# Side-chain swaps in a nanobody against a pyrin domain-containing protein

The target was a pyrin domain-containing protein from Osteoglossiformes.

Target sequence: MPKTVKDCLIDTFDDLDDVEFKKFKSKLVDRKEEPRIRKGTVQNADKLDLIDKLVSTFTEKDAGQVTVDILRSANFTQEANDLQKNLENVSMSFGLTGQSRPTYGPSAGCSTSMVNEKHFLDEHRTALIERVNNVNSILDRLLDKHILNSVSYSDISTLPNDQSKMRTLYNGPLKSCGNRGKDELFSILQDLQPYLMAELMNNKGDI

Starting nanobody, numbered sequentially rather than by an antibody scheme: DVQLQASGGGSVQAGGSLRLSCVASQNILSFLAMGWYRQVPGSQRERVALINILMIEYAGSVEGRFTISRDNAKNSIYLQMNNLKPEDSAVYYCRATGPYSYWGQGTQVTVSS

Structure prediction before any mutation:
Amino acid sequence: MPKTVKDCLIDTFDDLDDVEFKKFKSKLVDRKEEPRIRKGTVQNADKLDLIDKLVSTFTEKDAGQVTVDILRSANFTQEANDLQKNLENVSMSFGLTGQSRPTYGPSAGCSTSMVNEKHFLDEHRTALIERVNNVNSILDRLLDKHILNSVSYSDISTLPNDQSKMRTLYNGPLKSCGNRGKDELFSILQDLQPYLMAELMNNKGDI
Amino acid sequence: DVQLQASGGGSVQAGGSLRLSCVASQNILSFLAMGWYRQVPGSQRERVALINILMIEYAGSVEGRFTISRDNAKNSIYLQMNNLKPEDSAVYYCRATGPYSYWGQGTQVTVSS
């Protein structure tokens, strides 16, 4: 199941202690932009209650960015940056495309349309399945990063060849791990097989 | 998040030179490739120059006149444009390729005859 905006918010609030969470609620109530959340609706809310309120008030589409803004206003800059990165991965996973913005030369610093944006691993699936070798080294790193669980690791690592391992990885765990997991595999491939990755870029005739 | 900041555009007479810069918000060694693209309004964006660990590639129309370079310590790429022609007038964009394609804001280059 792909990671949702709610899942990102849960992870973020799990990193806040009680004092930080209270500060976050205070900043949320101080927010003046419509729609507003009133003190009485959140003063006794736990983290999950607050997440449900954020999503119901701002919709799932906007709740993430509102949370990032409030984290920054409360000086939780690292948490805001982490959440923003995670939310961008969710947005790319949904394939949301804005027809209201120019698609190229994104305007400075504003939210960018990801029109026609495909993950590198998805664009080059066939070539990666055919050409990646020493896949067990990749599986080891995916297990260490908790992208691959022990059962999937054992099932894939015992397959007869690298092509079967890659194909099974694509058809199973990569479908379920979301963009964060794909980004980790990209990083592993760049580290272990940088020339293959560069060759795929050059030979593709990319725009 | 990846941010690319392009600069160095401007107006110049034919035969002149300009140098474009693009600064990335993160370590550019983490990208597969970086490059420069240009676009005239109403046309498709075209690749001008590409740099990766294997090679540097130029569009035929700029080969010999343009030079792409990389400064890993400054997280930057550059495009030195010499012997500029009116047909080089365009908005120039830098691009980084990682898990996705990331684009900088454009910088206008205008070459007068």

All structures, and all judgments of whether a swap strengthened, weakened or maintained binding, were computed rather than measured.

## S101N

With S101N, predicted binding went up. The binder's S101, in CDR3, had made a backbone hydrogen bond to the target's E117. Asparagine kept it and added a second, plausibly because its amide could donate to the glutamate. The binder also shifted, its L50 meeting target M201 and its I53 leaving target A198. This mutant became the incumbent, the design on which further swaps were made.

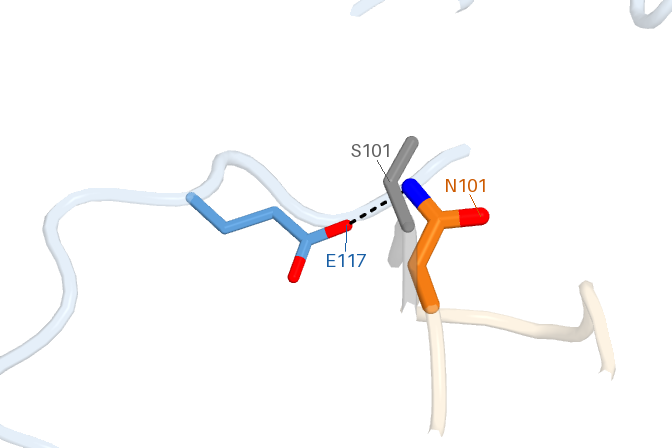
S101N beside target E117, with the old side chain in gray, the new one in orange and the target in blue. The close-ups each come from a single predicted structure, whose polar contacts are dashed; only those that persist from model to model count as bonds in the text.

## A33W/N52S/G98L

What A33W/N52S/G98L did to predicted binding, relative to the incumbent, was reduce it sharply. The binder's A33 had rested against target M201, N52 had hydrogen-bonded to target N202, and G98 had grazed target F120 and F186. The mutant could not be placed reliably, so crowding by the two larger side chains remained only a guess.

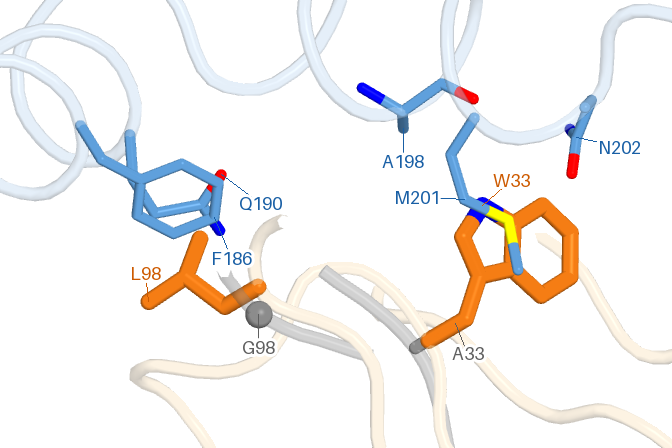
A33W and G98L laid onto the earlier pose, near target F186, Q190, A198, M201 and N202.

## Y100K

The modelled interface of Y100K was likely worse than the incumbent's. In CDR3, tyrosine had lain against target E117, K118 and H119 and hydrogen-bonded to N179. Lysine only brushed three of these, apparently giving up the ring's packing without gaining a firm contact in return.

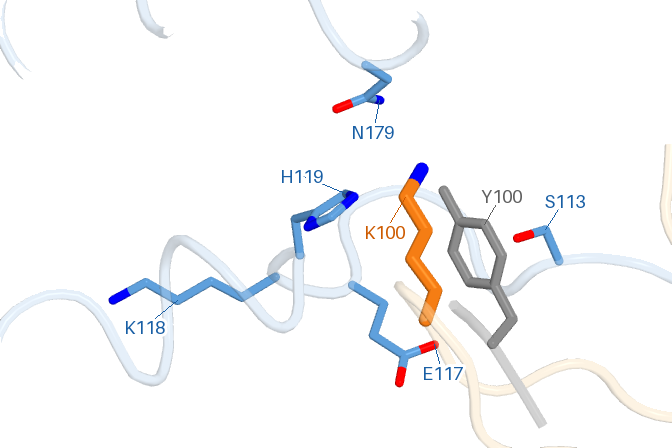
Y100K among target E117, K118, H119 and N179.

## L29E/P99R/N101Y

L29E/P99R/N101Y on the target was predicted to be a large impairment. In CDR1, E29 lost leucine's faint contact with target Q190. In CDR3, R99 kept proline's contacts and added a salt bridge to target D183, while Y101 abandoned target E117 for N116, F120, E123 and H124. Losing the E117 bonds may have mattered, but no single swap could be blamed.

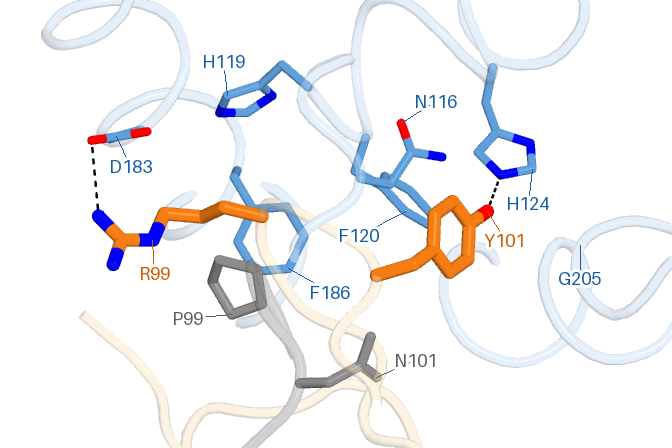
P99R and N101Y near target N116, H119, F120, H124, D183 and F186.

## L29Y/G98W/P99D

With L29Y/G98W/P99D, computed binding went down. The binder's Y29 found no lasting partner, and W98 only skimmed target F120 and F186, as glycine had. D99 lost proline's packing against target F186 and set a negative charge beside target D183. Repulsion was a plausible contributor, although hydrogen bonds elsewhere also rearranged.

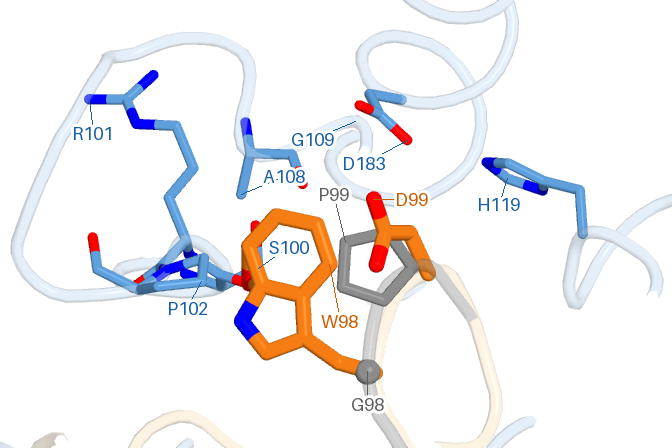
P99D and G98W, with the old binder laid onto the new pose, near target residues including H119 and D183.

## T97A

What T97A did to predicted binding was essentially nothing. Threonine in CDR3 had pressed against target M201, which alanine scarcely reached. The binder's L32 also left target Q190, and its P99 left target D183. These losses seemed tolerable together, but the incumbent stayed.

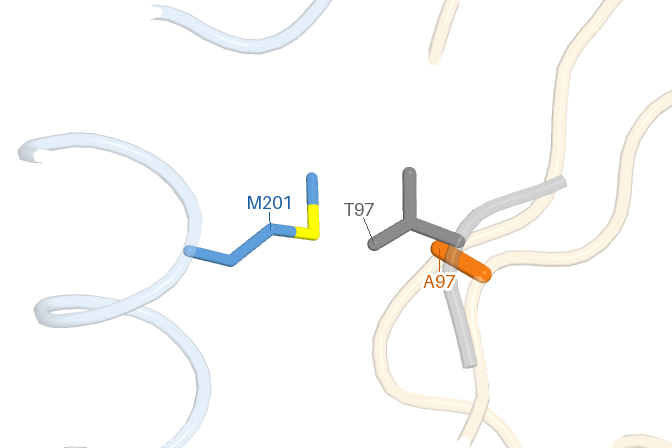
T97A beside target M201.

## Y100I

The modelled interface of Y100I was likely equal to the incumbent's. Of tyrosine's target partners, isoleucine kept only E117, and it could not form the hydrogen bond to N179. The binder adopted a different pose, and the contacts did not explain why it fared better than the lysine mutant. The swap was not kept.

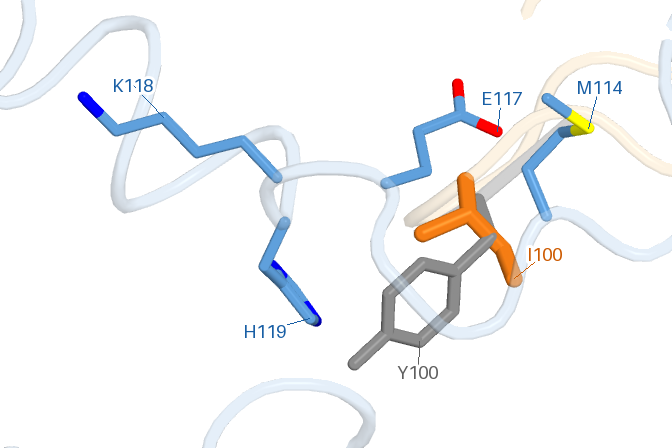
Y100I, with the old binder laid onto the new pose, near target M114, E117, K118 and H119.

## L32V

L32V on the target was predicted to be a large improvement. Leucine in CDR1 had contacted the target's hydrophobic F120, F186, M197 and M201, along with polar Q190. Valine kept the hydrophobic partners and withdrew from Q190.

The shorter side chain may have let the surrounding loops settle better. The binder's L29 gained a backbone hydrogen bond to target Q190, and its N52 and I53 met target A198, although its L50 left target M201. This mutant became the incumbent.

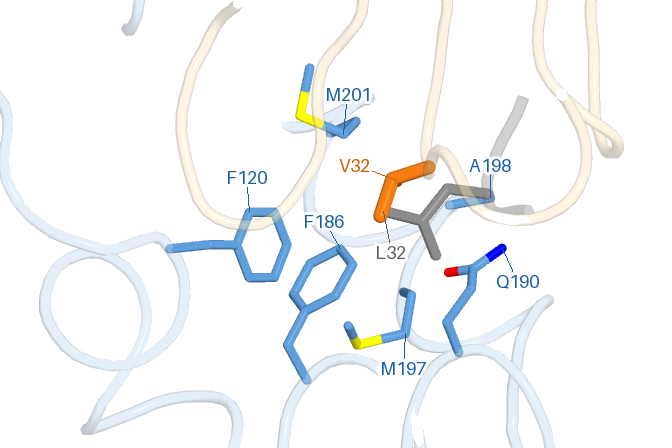
L32V among target F120, F186, Q190, M197, A198 and M201.

## S30Q/L54V/Y102W

With S30Q/L54V/Y102W, predicted binding fell steeply. The binder's Q30 and W102 made only glancing contacts. In CDR2, V54 held target Y195 and A198 but no longer reached E199. Hydrogen bonds from binder F31 to target Q190 and from binder N52 to target N202 also disappeared. These losses could account for the fall without identifying the swap responsible.

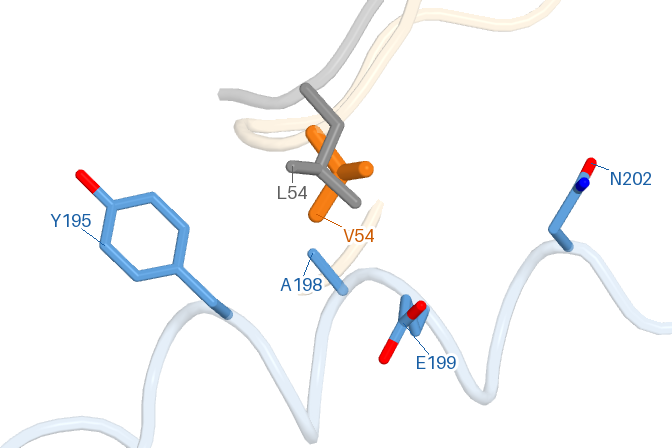
L54V near target Y195, A198, E199 and N202.

## V32M

What V32M did to computed binding was reduce it greatly. Methionine kept valine's hydrophobic partners and, like leucine, extended to target Q190. The binder's L29 and F31 both lost their backbone hydrogen bonds to that glutamine. Together with L32V, this suggested that a longer side chain here interfered with the seating of CDR1.

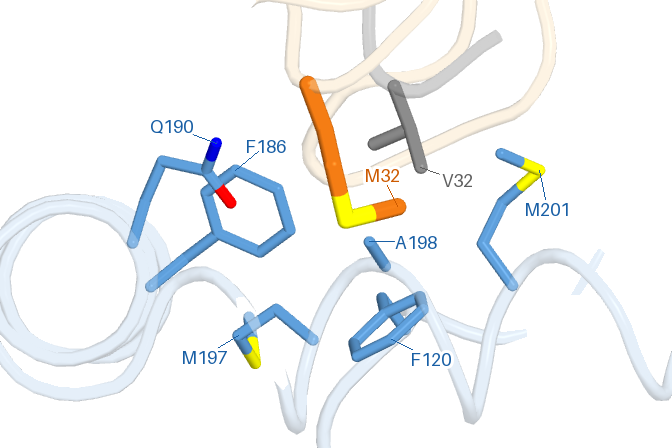
V32M among target F120, F186, Q190, M197, A198 and M201.

## Y100R

The modelled interface of Y100R was likely on a par with the incumbent's. Arginine exchanged tyrosine's packing and hydrogen bond for a salt bridge to target D183. That pairing, which lysine had not made, may have offset the loss. Tyrosine stayed.

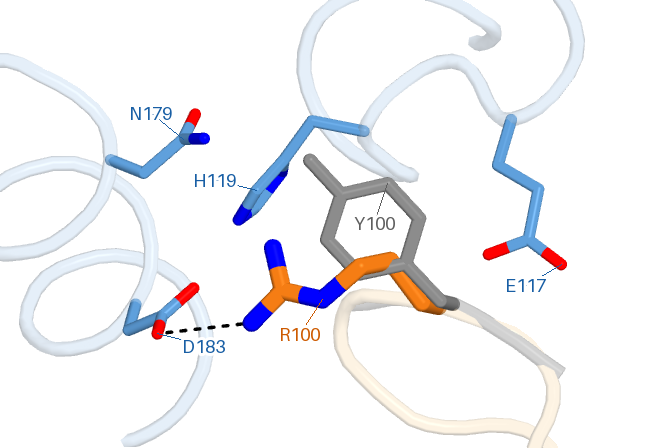
Y100R, with the old binder laid onto the new pose, near target E117, H119, N179 and D183.

## N101S

N101S on the target was, by prediction, a probable wash. The restored serine lost asparagine's packing against target E117 but now made both hydrogen bonds to it. Asparagine's earlier advantage therefore seemed to depend on the rest of the binder, which by now carried V32. The incumbent kept N101.

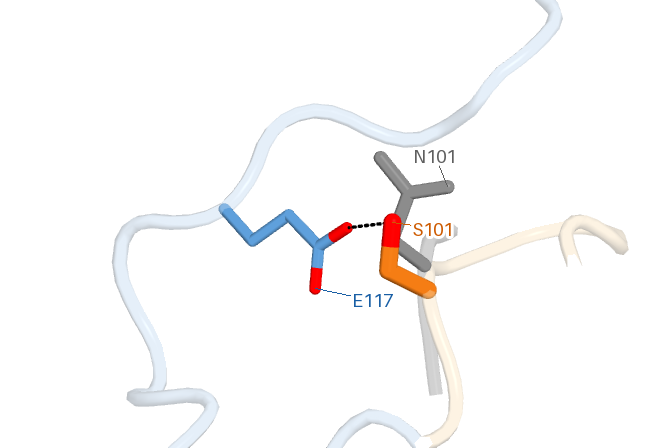
N101S beside target E117.

## S30T/T97V/Y100F

With S30T/T97V/Y100F, predicted binding rose. The binder's T30, like serine, only grazed target F186 and Q190. V97 kept threonine's contacts with target F120 and M201, while F100 lay along target E117, K118, H119 and N179 without tyrosine's hydrogen bond. Binder L50 regained target M201.

Removing two hydroxyl groups may have made these surfaces easier to bury, but no swap was tested alone. All three passed into the new incumbent.

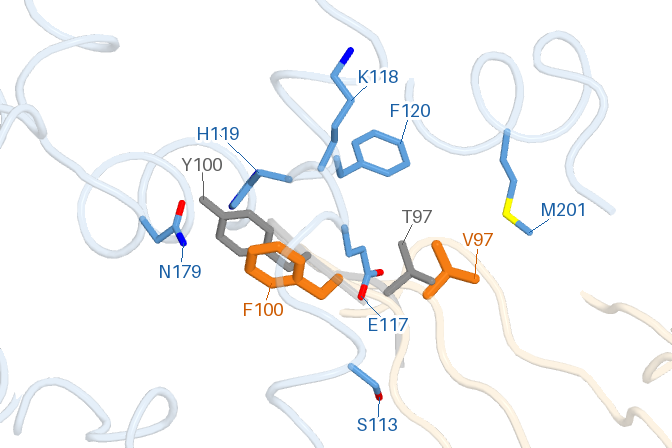
Y100F and T97V near target E117, K118, H119, F120, N179 and M201.

## F31V

What F31V did to expected binding was reduce it. Both residues made the same backbone hydrogen bond to target Q190, so the contacts did not explain the loss. The ring may have helped to shape CDR1.

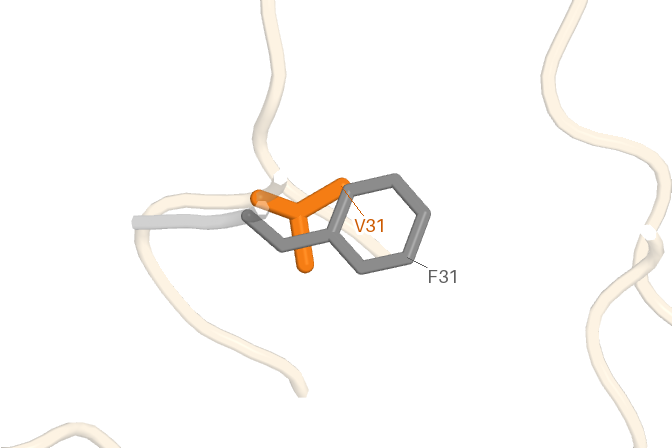
F31V, with no target residue close enough to be drawn.

## I53V

The modelled interface of I53V likely matched the incumbent's. In CDR2, isoleucine had covered target P194 and Y195, whereas valine, one carbon smaller, reached only Y195. The proline contact appeared to contribute little. The swap was not adopted.

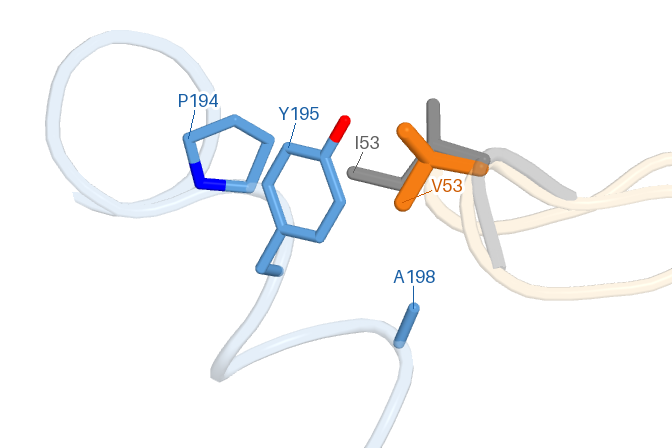
I53V, with the old binder laid onto the new pose, near target P194, Y195 and A198.

## N52I

N52I on the target was predicted to be a severe impairment. Isoleucine preserved this CDR2 position's contact with target A198 but had no polar group to bond with target N202. The binder's L54 also came away from target Y195 and A198, and its L29 lost the bond to target Q190. The amide may thus have helped to position a wider surface.

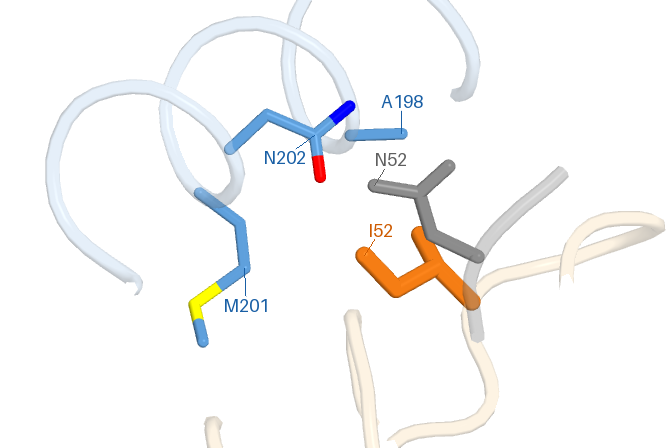
N52I near target A198, M201 and N202.

## N52E

With N52E, computed binding went down. Glutamate kept the hydrogen bond to target N202, perhaps explaining why it did less harm than isoleucine, but lost the packing against target A198. Binder L29, L50 and L54 also lost their respective contacts with target Q190, M201 and E199. A longer, charged side chain seemed a poor substitute for the compact amide.

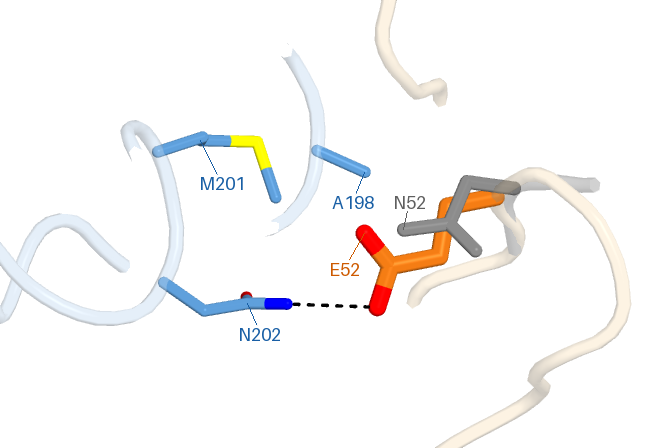
N52E, with the old binder laid onto the new pose, near target A198, M201 and N202.

## N101S alongside T30, V97 and F100

What N101S did to predicted binding in this setting was essentially nothing. Serine made both hydrogen bonds to target E117, and binder N52 gained one to the backbone of target A198. Either small polar residue appeared adequate, and the incumbent stayed.

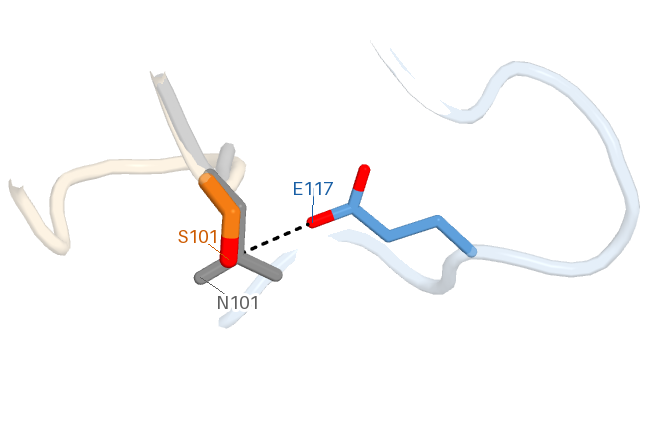
N101S, with the old binder laid onto the new pose, beside target E117.

## S30T/L32V/T97V/Y100F/S101N

The best design overall carried S30T/L32V/T97V/Y100F/S101N. It was predicted to bind far better than the starting nanobody, and its interface was modelled with confidence.

Final sequence: DVQLQASGGGSVQAGGSLRLSCVASQNILTFVAMGWYRQVPGSQRERVALINILMIEYAGSVEGRFTISRDNAKNSIYLQMNNLKPEDSAVYYCRAVGPFNYWGQGTQVTVSS

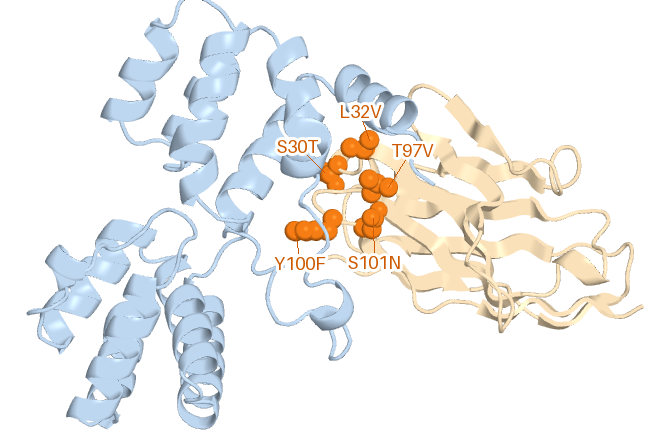
The final complex, with the target in pale blue, the binder in pale orange and side chains that differ from the start as orange spheres.

The predictions most clearly favored a compact hydrophobic side chain at binder position 32, facing target F120, F186, M197 and M201. Valine far outdid leucine and methionine, and left the backbone of binder L29 and F31 bonded to target Q190. Phenylalanine was preferred to valine at binder position 31.

In CDR2, they favored a short, neutral amide at position 52 for target N202, with hydrophobic residues at 53 and 54 against the target helix bearing Y195 and A198. Position 53 tolerated shortening, whereas 54 was shortened only within a mutant that fared far worse.

In CDR3, the favored combination placed V97 against target F120 and M201, P99 against target H119, D183 and F186, and F100 along target E117 to H119. Binder position 101 suited either asparagine or serine, bonded to target E117. Position 100 was fairly permissive, since isoleucine and arginine each matched tyrosine.

The swaps to avoid in the binder, by these predictions, were long side chains at 32, isoleucine or glutamate at 52, valine at 31 and lysine at 100. Bulky residues at 33, 98 or 101 and charged ones at 99 were also suspect, although they were tested only in combination.